# Side-chain requirements of a minibinder against a Flavobacteriaceae toxin

The chosen site on this Flavobacteriaceae toxin mixes exposed aliphatic and aromatic side chains with positively charged ones, so a binder has to cover the former while accommodating the latter. The starting point was a three-helix minibinder of 65 residues. Nothing was measured: all structures were predicted, and every effect on binding was judged from how a computational model rated the interface.

Target sequence (possibly one domain of the toxin): MTYTLSLLARNDLSNIWEFTLEHWSSDQADKYIREIIEAIEKLCDNPQSGVDYSMVREGYGGIKVKSHMVFYRNAEGNKILIIRCATPKNGCQKQVGQITKFK

Starting binder: MSPEARRVVERFRNALEIIEELERSGDPEKARAFANSEASEAFAEFGGYSEKHYGSPERFLAALQ

Co-folded model of the target and the binder:
């Protein structure tokens, strides 16, 4: 089983990396991206480990990685297409542009 | 299922349908704009609702079956 990152998923990962870099460090950002990729690879090794989202839309599933959800669908050729990697809770308050924890 | 739960699920489903359409069209600029706006809101609302009322997305989905 293999996977492909959609354009949206690649954009999501880039945003996660930038957000983590801005609020913590490049080491933390790299580490978190690596954790997400490892979780996707584990899903490829055991496809039944994902949560079934077919009641929302047929063929979809999800896995949780810390504060983010990796959302995917089954694709032809024994592949998994990664659709999104997004936080389900908050479009994250990167918003106010402030990291009060360091100030 | 409550009306709010139905709306949250439908919003999420609609976002997935639009994502599929954007992938098919091959328009990365539109895909990016949608990802950073309406789709993000739909996913966040789904996650927030499921965590608040069911404890997790998995538990919410199980209740829908």

Each design introduced one or two binder mutations into the incumbent, the best design up to that point, and was compared with it.

## The edge and center of the site

Design 1 introduced p.Gly48Ala in helix 2, where the glycine formed a backbone-to-backbone hydrogen bond with target Pro88. The modelled interface improved, and this design became the incumbent. Ala48 only grazed Pro88, while binder Arg32 gained contact with target Leu8 and binder Phe46 with target Val56. Alanine favors helices more than glycine does, so the benefit may have come from a steadier helix 2.

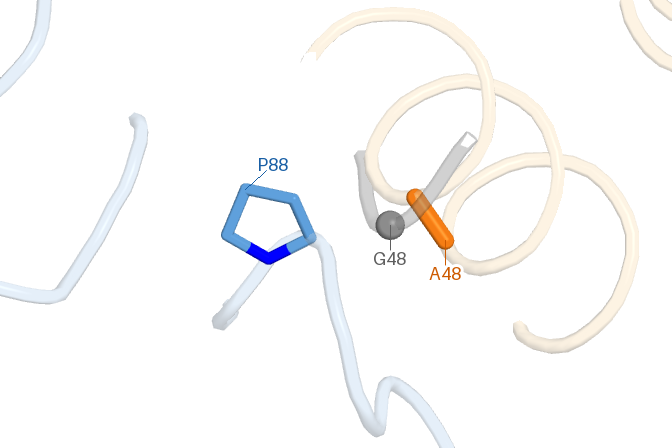
p.Gly48Ala beside target Pro88, with the old side chain in gray, the new one in orange and target residues in blue. Each close-up shows one of several predicted models, with close polar atoms joined by dashes; a bond that most other predictions lack is treated as absent in the text.

Design 2 carried p.Glu20Asp in helix 1. The glutamate lay against target Arg57 and Tyr60, forming a salt bridge with the first and a hydrogen bond with the second. The design ranked lower and was discarded. Asp20 kept both polar bonds and added a salt bridge to target Arg73, but it lost the packing, and binder Glu23 lost its own bridge to Arg73. The extra methylene of glutamate probably mattered as well as its charge.

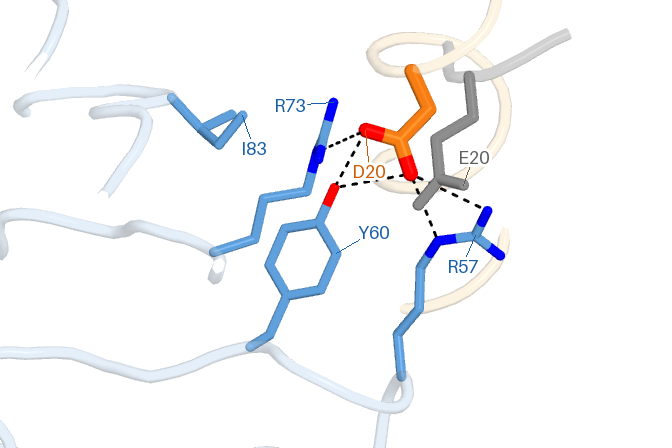
p.Glu20Asp with target Arg57, Tyr60, Arg73 and Ile83.

In design 3, p.Phe12Met replaced a helix 1 ring that rested on target Tyr53, Val56 and Phe71. The result was a predicted loss, so phenylalanine stayed. Methionine reached the same residues, but a flexible chain presumably filled this largely aromatic patch less well than a rigid, flat ring.

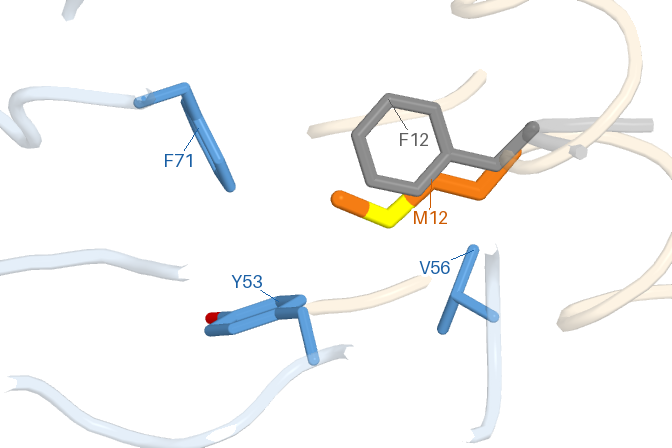
p.Phe12Met with target Tyr53, Val56 and Phe71.

## Helix 2 against the target helix and strands

Design 4 tested p.Arg32Gln, at a position where arginine touched target Leu8. It scored above the incumbent and replaced it. Gln32 contacted both Leu7 and Leu8 of the target helix. A shorter, neutral side chain may have been easier to seat beside these leucines, on a surface that already carried several positive charges.

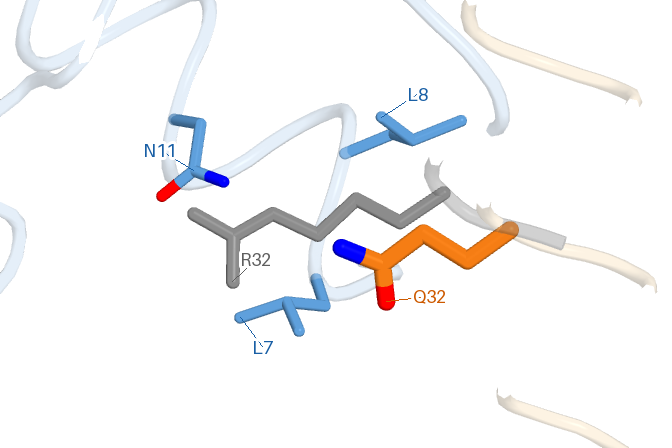
p.Arg32Gln with target Leu7, Leu8 and Asn11.

Design 5 introduced p.Phe43Ile; in the incumbent, this phenylalanine leaned on target Met69. The mutation was computed to be favorable and was kept. Ile43 packed on target Phe71 and Ala86 instead. Elsewhere, binder Ile19 reached target Leu8, Gln32 reached target Asn11, and the Ala35 backbone hydrogen-bonded to target Arg84, although some helix 1 contacts were lost. The gain plausibly reflected better seating of helix 2.

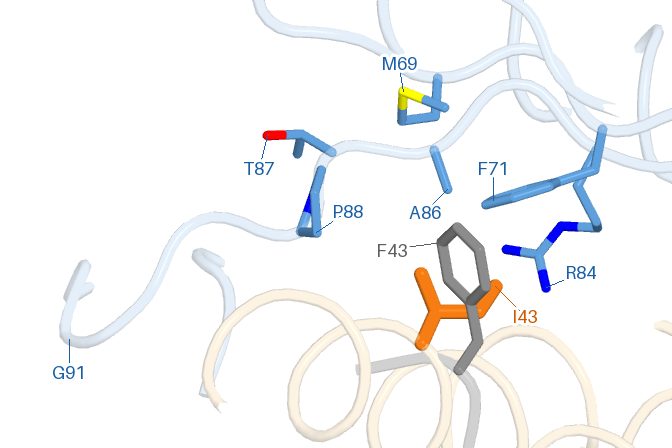
p.Phe43Ile with target Met69, Phe71, Arg84, Ala86 and Pro88 among the residues drawn.

Design 6 combined p.Ser40Asn + p.Ile43Tyr. Ser40 had made only marginal contact with target Arg84, and Ile43 sat on target Phe71 and Ala86. The pair gave a predicted gain, and both mutations were carried forward. Asn40 hydrogen-bonded to Arg84, which lost its bond to the binder's Ala35 backbone. Tyr43 kept the isoleucine's partners and extended to target Thr87 and Pro88. Aromatic rings pack well against proline, but this design could not separate that contribution from the new hydrogen bond.

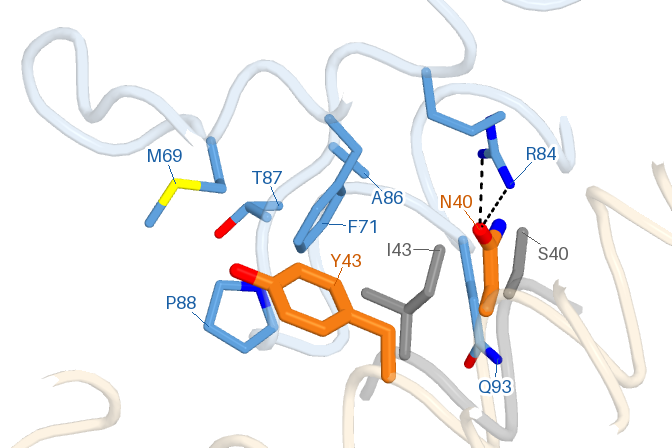
p.Ser40Asn + p.Ile43Tyr with target Phe71, Arg84, Ala86, Thr87 and Pro88 among the residues drawn.

## Contacts with the target loop and Leu8

Design 7 carried p.Arg13Tyr in helix 1. The arginine hydrogen-bonded to the backbone of target Met55 and Val56 and also lay against Val56. The modelled interface deteriorated sharply, and the mutation was rejected. The binder shifted, with Tyr13 contacting target Tyr53, Arg57, Tyr60 and Phe71, while binder Phe12 lost its hold on Tyr53 and Val56. The large ring appeared to compete for the patch that Phe12 had occupied, and it gave up the arginine's backbone bonds.

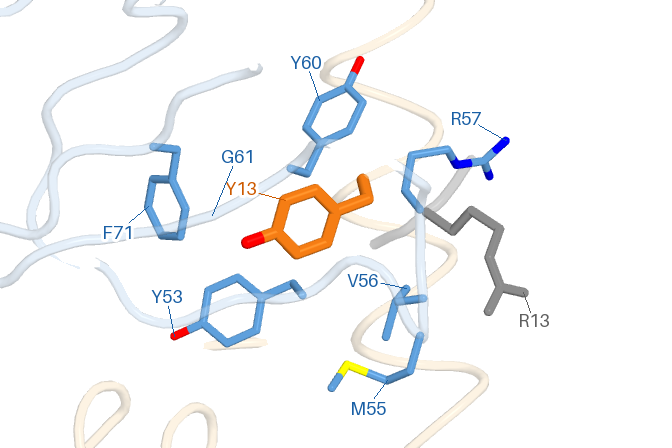
p.Arg13Tyr with target Tyr53, Met55, Val56, Arg57, Tyr60 and Phe71 among the residues drawn.

In design 8, p.Ala35Glu altered a helix 2 residue that packed on target Leu8. It ranked far lower, and alanine was retained. Glu35 still touched Leu8, but binder Ile19 and Gln32 no longer did, and Gln32 lost a hydrogen bond to target Asn11. A longer, charged side chain probably crowded these neighbors off the leucine while placing a carboxylate against a nonpolar surface.

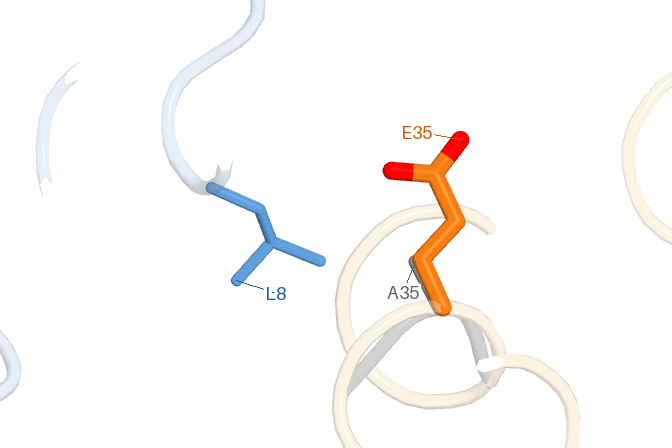
p.Ala35Glu beside target Leu8, with the old binder superimposed on the new pose.

Design 9 tested p.Leu61Phe in helix 3, where leucine contacted target Tyr53. It scored below the incumbent and was set aside. Phe61 kept Tyr53 and added target Met55 and Val56, with no losses elsewhere, so the contacts did not explain the outcome.

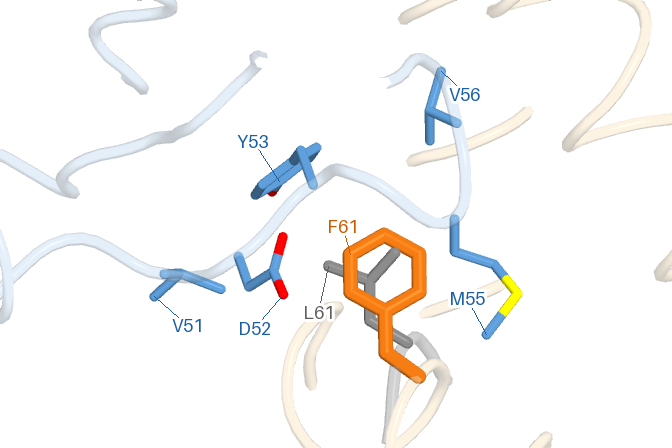
p.Leu61Phe with target Val51, Asp52, Tyr53, Met55 and Val56.

Design 10 paired p.Arg13Trp + p.Ala35Tyr, replacing the arginine bonded to the backbone of target Met55 and Val56 and the alanine on target Leu8. The predicted loss was large, and neither mutation was kept. The binder could not be placed reliably, so no new contacts could be assigned. Designs 7 and 8 suggested that both positions tolerated large replacements poorly, and either ring could have been responsible.

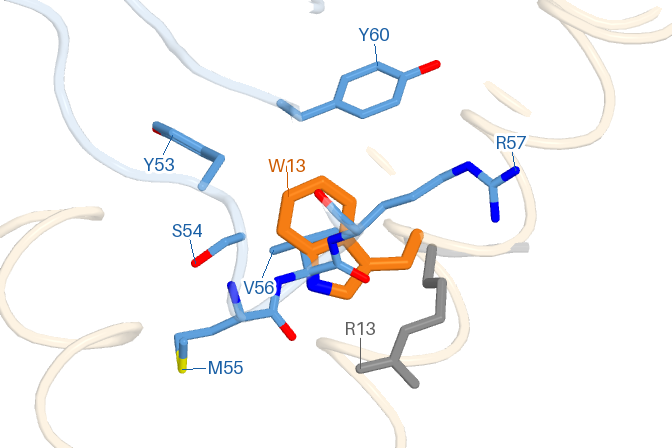
p.Arg13Trp near target Tyr53, Met55, Val56, Arg57 and Tyr60, with the variant superimposed on the earlier design's pose.

## The surface from Arg57 and Tyr60 to Pro88

Design 11 combined p.Glu20Met + p.Tyr43Leu. Glu20 engaged target Arg57 and Tyr60, while Tyr43 covered target Phe71, Ala86, Thr87 and Pro88. The pair was computed to be strongly unfavorable and was dropped. The binding pose was too uncertain to interpret. Methionine could not supply the salt bridge, and leucine lacked the reach of tyrosine, but the share of each in the loss remained unknown.

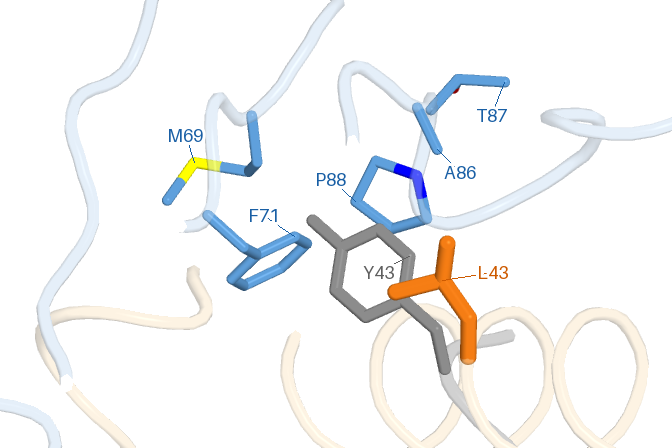
p.Tyr43Leu with target Met69, Phe71, Ala86, Thr87 and Pro88.

Design 12 introduced p.Leu16Gln in helix 1, where leucine rested against target Arg57 and Tyr60. It scored far below the incumbent, which remained in place. Gln16 kept both partners and added a hydrogen bond to Tyr60, yet binder Glu20 stopped packing on Tyr60 and Tyr43 withdrew from target Thr87 and Pro88. The new bond probably could not repay the cost of burying a polar amide in place of a hydrophobic group.

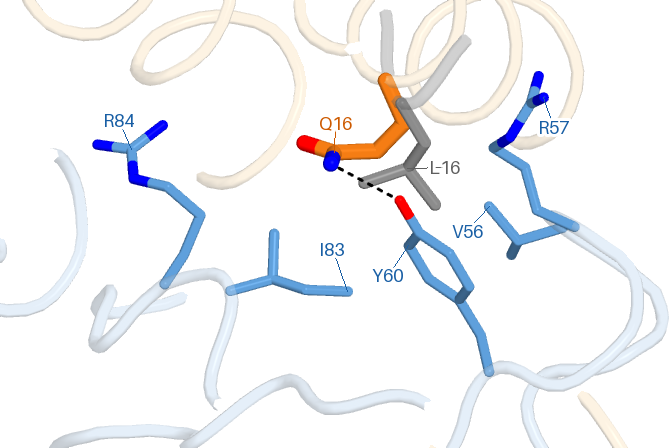
p.Leu16Gln with target Val56, Arg57, Tyr60, Ile83 and Arg84.

Design 13 carried p.Arg13Lys + p.Glu20Lys, changing the residue bonded to the backbone of target Met55 and Val56 and the acid bonded to target Arg57 and Tyr60. The modelled interface deteriorated, and both mutations were discarded. Lys13 touched Val56 without the backbone bonds, and Lys20 hardly reached Arg57 or Tyr60. Lost hydrogen bonding at position 13 and charge reversal near Arg57 were both plausible causes.

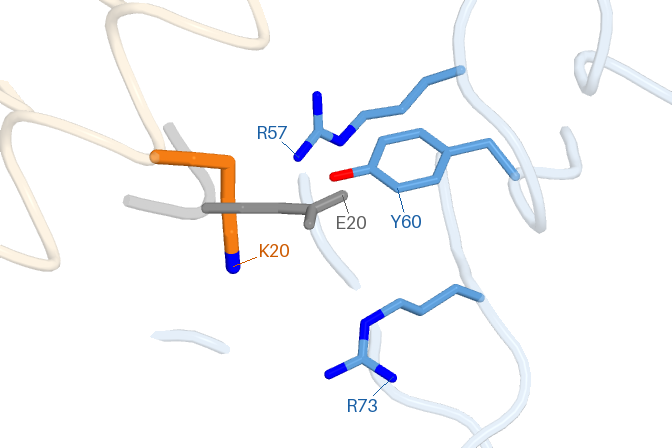
p.Glu20Lys with target Arg57, Tyr60 and Arg73.

Design 14 tested p.Leu16Ser + p.Ala39Gly. Leu16 packed on target Arg57 and Tyr60, and Ala39, in helix 2, just brushed target Arg84. The design ranked much lower and was not kept. Ser16 retained only Tyr60, Gly39 remained marginal, and binder Tyr43 again lost target Thr87 and Pro88. The resemblance to design 12 pointed to a need for hydrophobic bulk at position 16, although glycine may also have loosened helix 2.

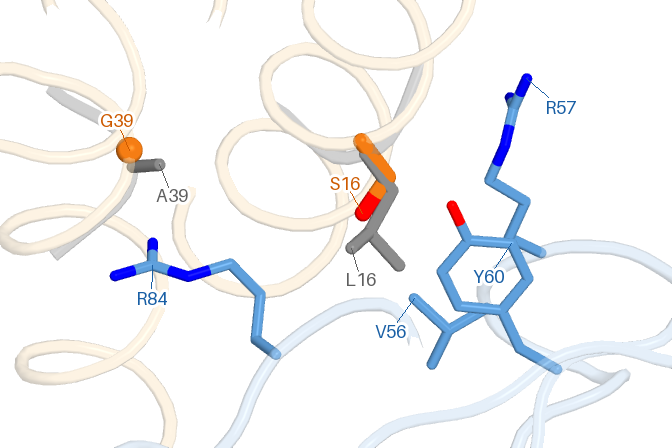
p.Leu16Ser + p.Ala39Gly with target Val56, Arg57, Tyr60 and Arg84.

In design 15, p.Asn40Gln lengthened the side chain that hydrogen-bonded to target Arg84. The predicted effect was essentially neutral, and the incumbent kept its asparagine. Gln40 bonded to the backbone of target Thr87 instead, while the binder's Ala35 backbone regained its bond to Arg84. The two polar arrangements appeared to be interchangeable.

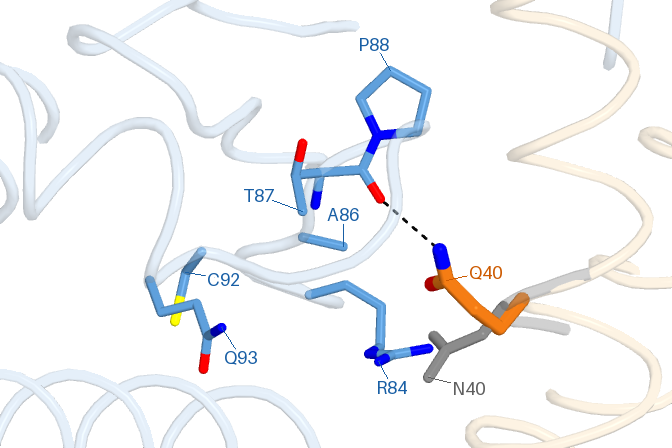
p.Asn40Gln with target Arg84, Ala86, Thr87, Pro88, Cys92 and Gln93.

## Around target Met55

Design 16 paired p.Arg13His + p.Leu64His. Arg13 held the backbone of target Met55 and Val56, and Leu64, in helix 3, lay on Met55. The design scored above the incumbent, and both mutations were adopted. His13 kept a hydrogen bond to the Val56 backbone, packed on Val56 and Arg57, and hydrogen-bonded to Arg57, which lost its salt bridge to binder Glu17. His64 stayed on Met55, joined by binder Met1, Val9 and Phe60. A compact polar ring may have suited position 13 by preserving backbone bonding without the bulk of tyrosine, but neither histidine was tested alone.

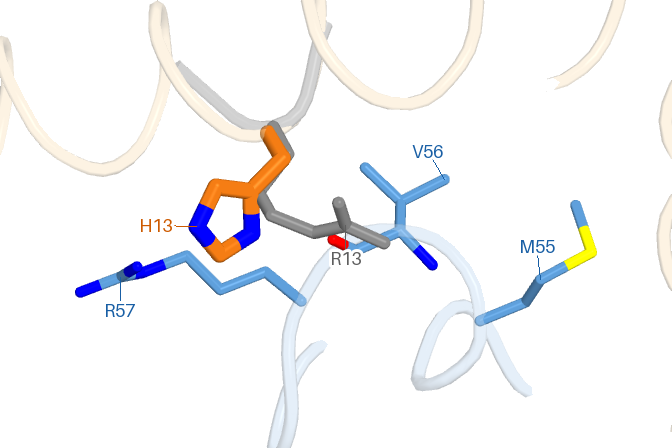
p.Arg13His with target Met55, Val56 and Arg57.

## The resulting interface

Design 16 was the best overall, ranking far above the starting binder with a confidently predicted interface. Relative to the start, it carried p.Arg13His + p.Arg32Gln + p.Ser40Asn + p.Phe43Tyr + p.Gly48Ala + p.Leu64His.

Final binder: MSPEARRVVERFHNALEIIEELERSGDPEKAQAFANSEANEAYAEFGAYSEKHYGSPERFLAAHQ

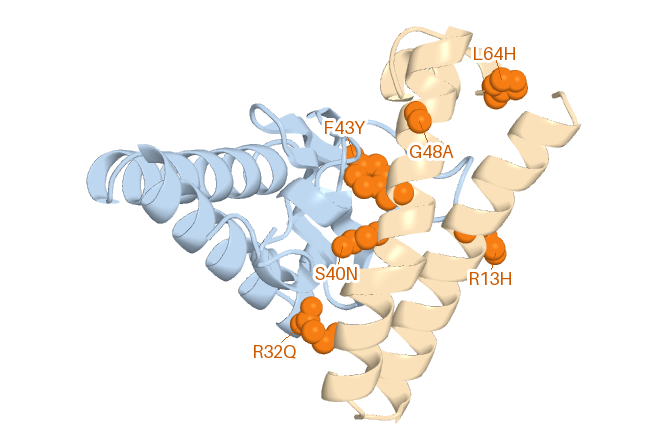
The final complex, with the target in pale blue, the binder in pale orange and the side chains that differ from the start as orange spheres.

## What the predictions favored

On helix 1, the predictions favored an aromatic Phe12 over target Tyr53, Val56 and Phe71, a hydrophobic Leu16 against target Arg57 and Tyr60, and a full-length glutamate at position 20 bonded to that same pair. Position 13 was best served by a side chain able to hydrogen-bond to the target backbone at Val56, as arginine and histidine did.

On helix 2, they favored a neutral Gln32 and a small Ala35 around target Leu8, either asparagine or glutamine at position 40, and alanine over glycine at 48. Position 43 did best with a side chain covering target Phe71 and Ala86, with tyrosine extending to Pro88 in the top designs. On helix 3, leucine was preferred to phenylalanine at 61, beside a cluster of binder residues enclosing target Met55.

The predictions argued against large aromatic rings at position 13, polar residues at 16, a shortened or missing acid at 20, and bulk or charge at 35, though some of this evidence came from paired mutations. Added contacts or hydrogen bonds did not by themselves raise a design's rank, particularly when neighboring residues lost their packing.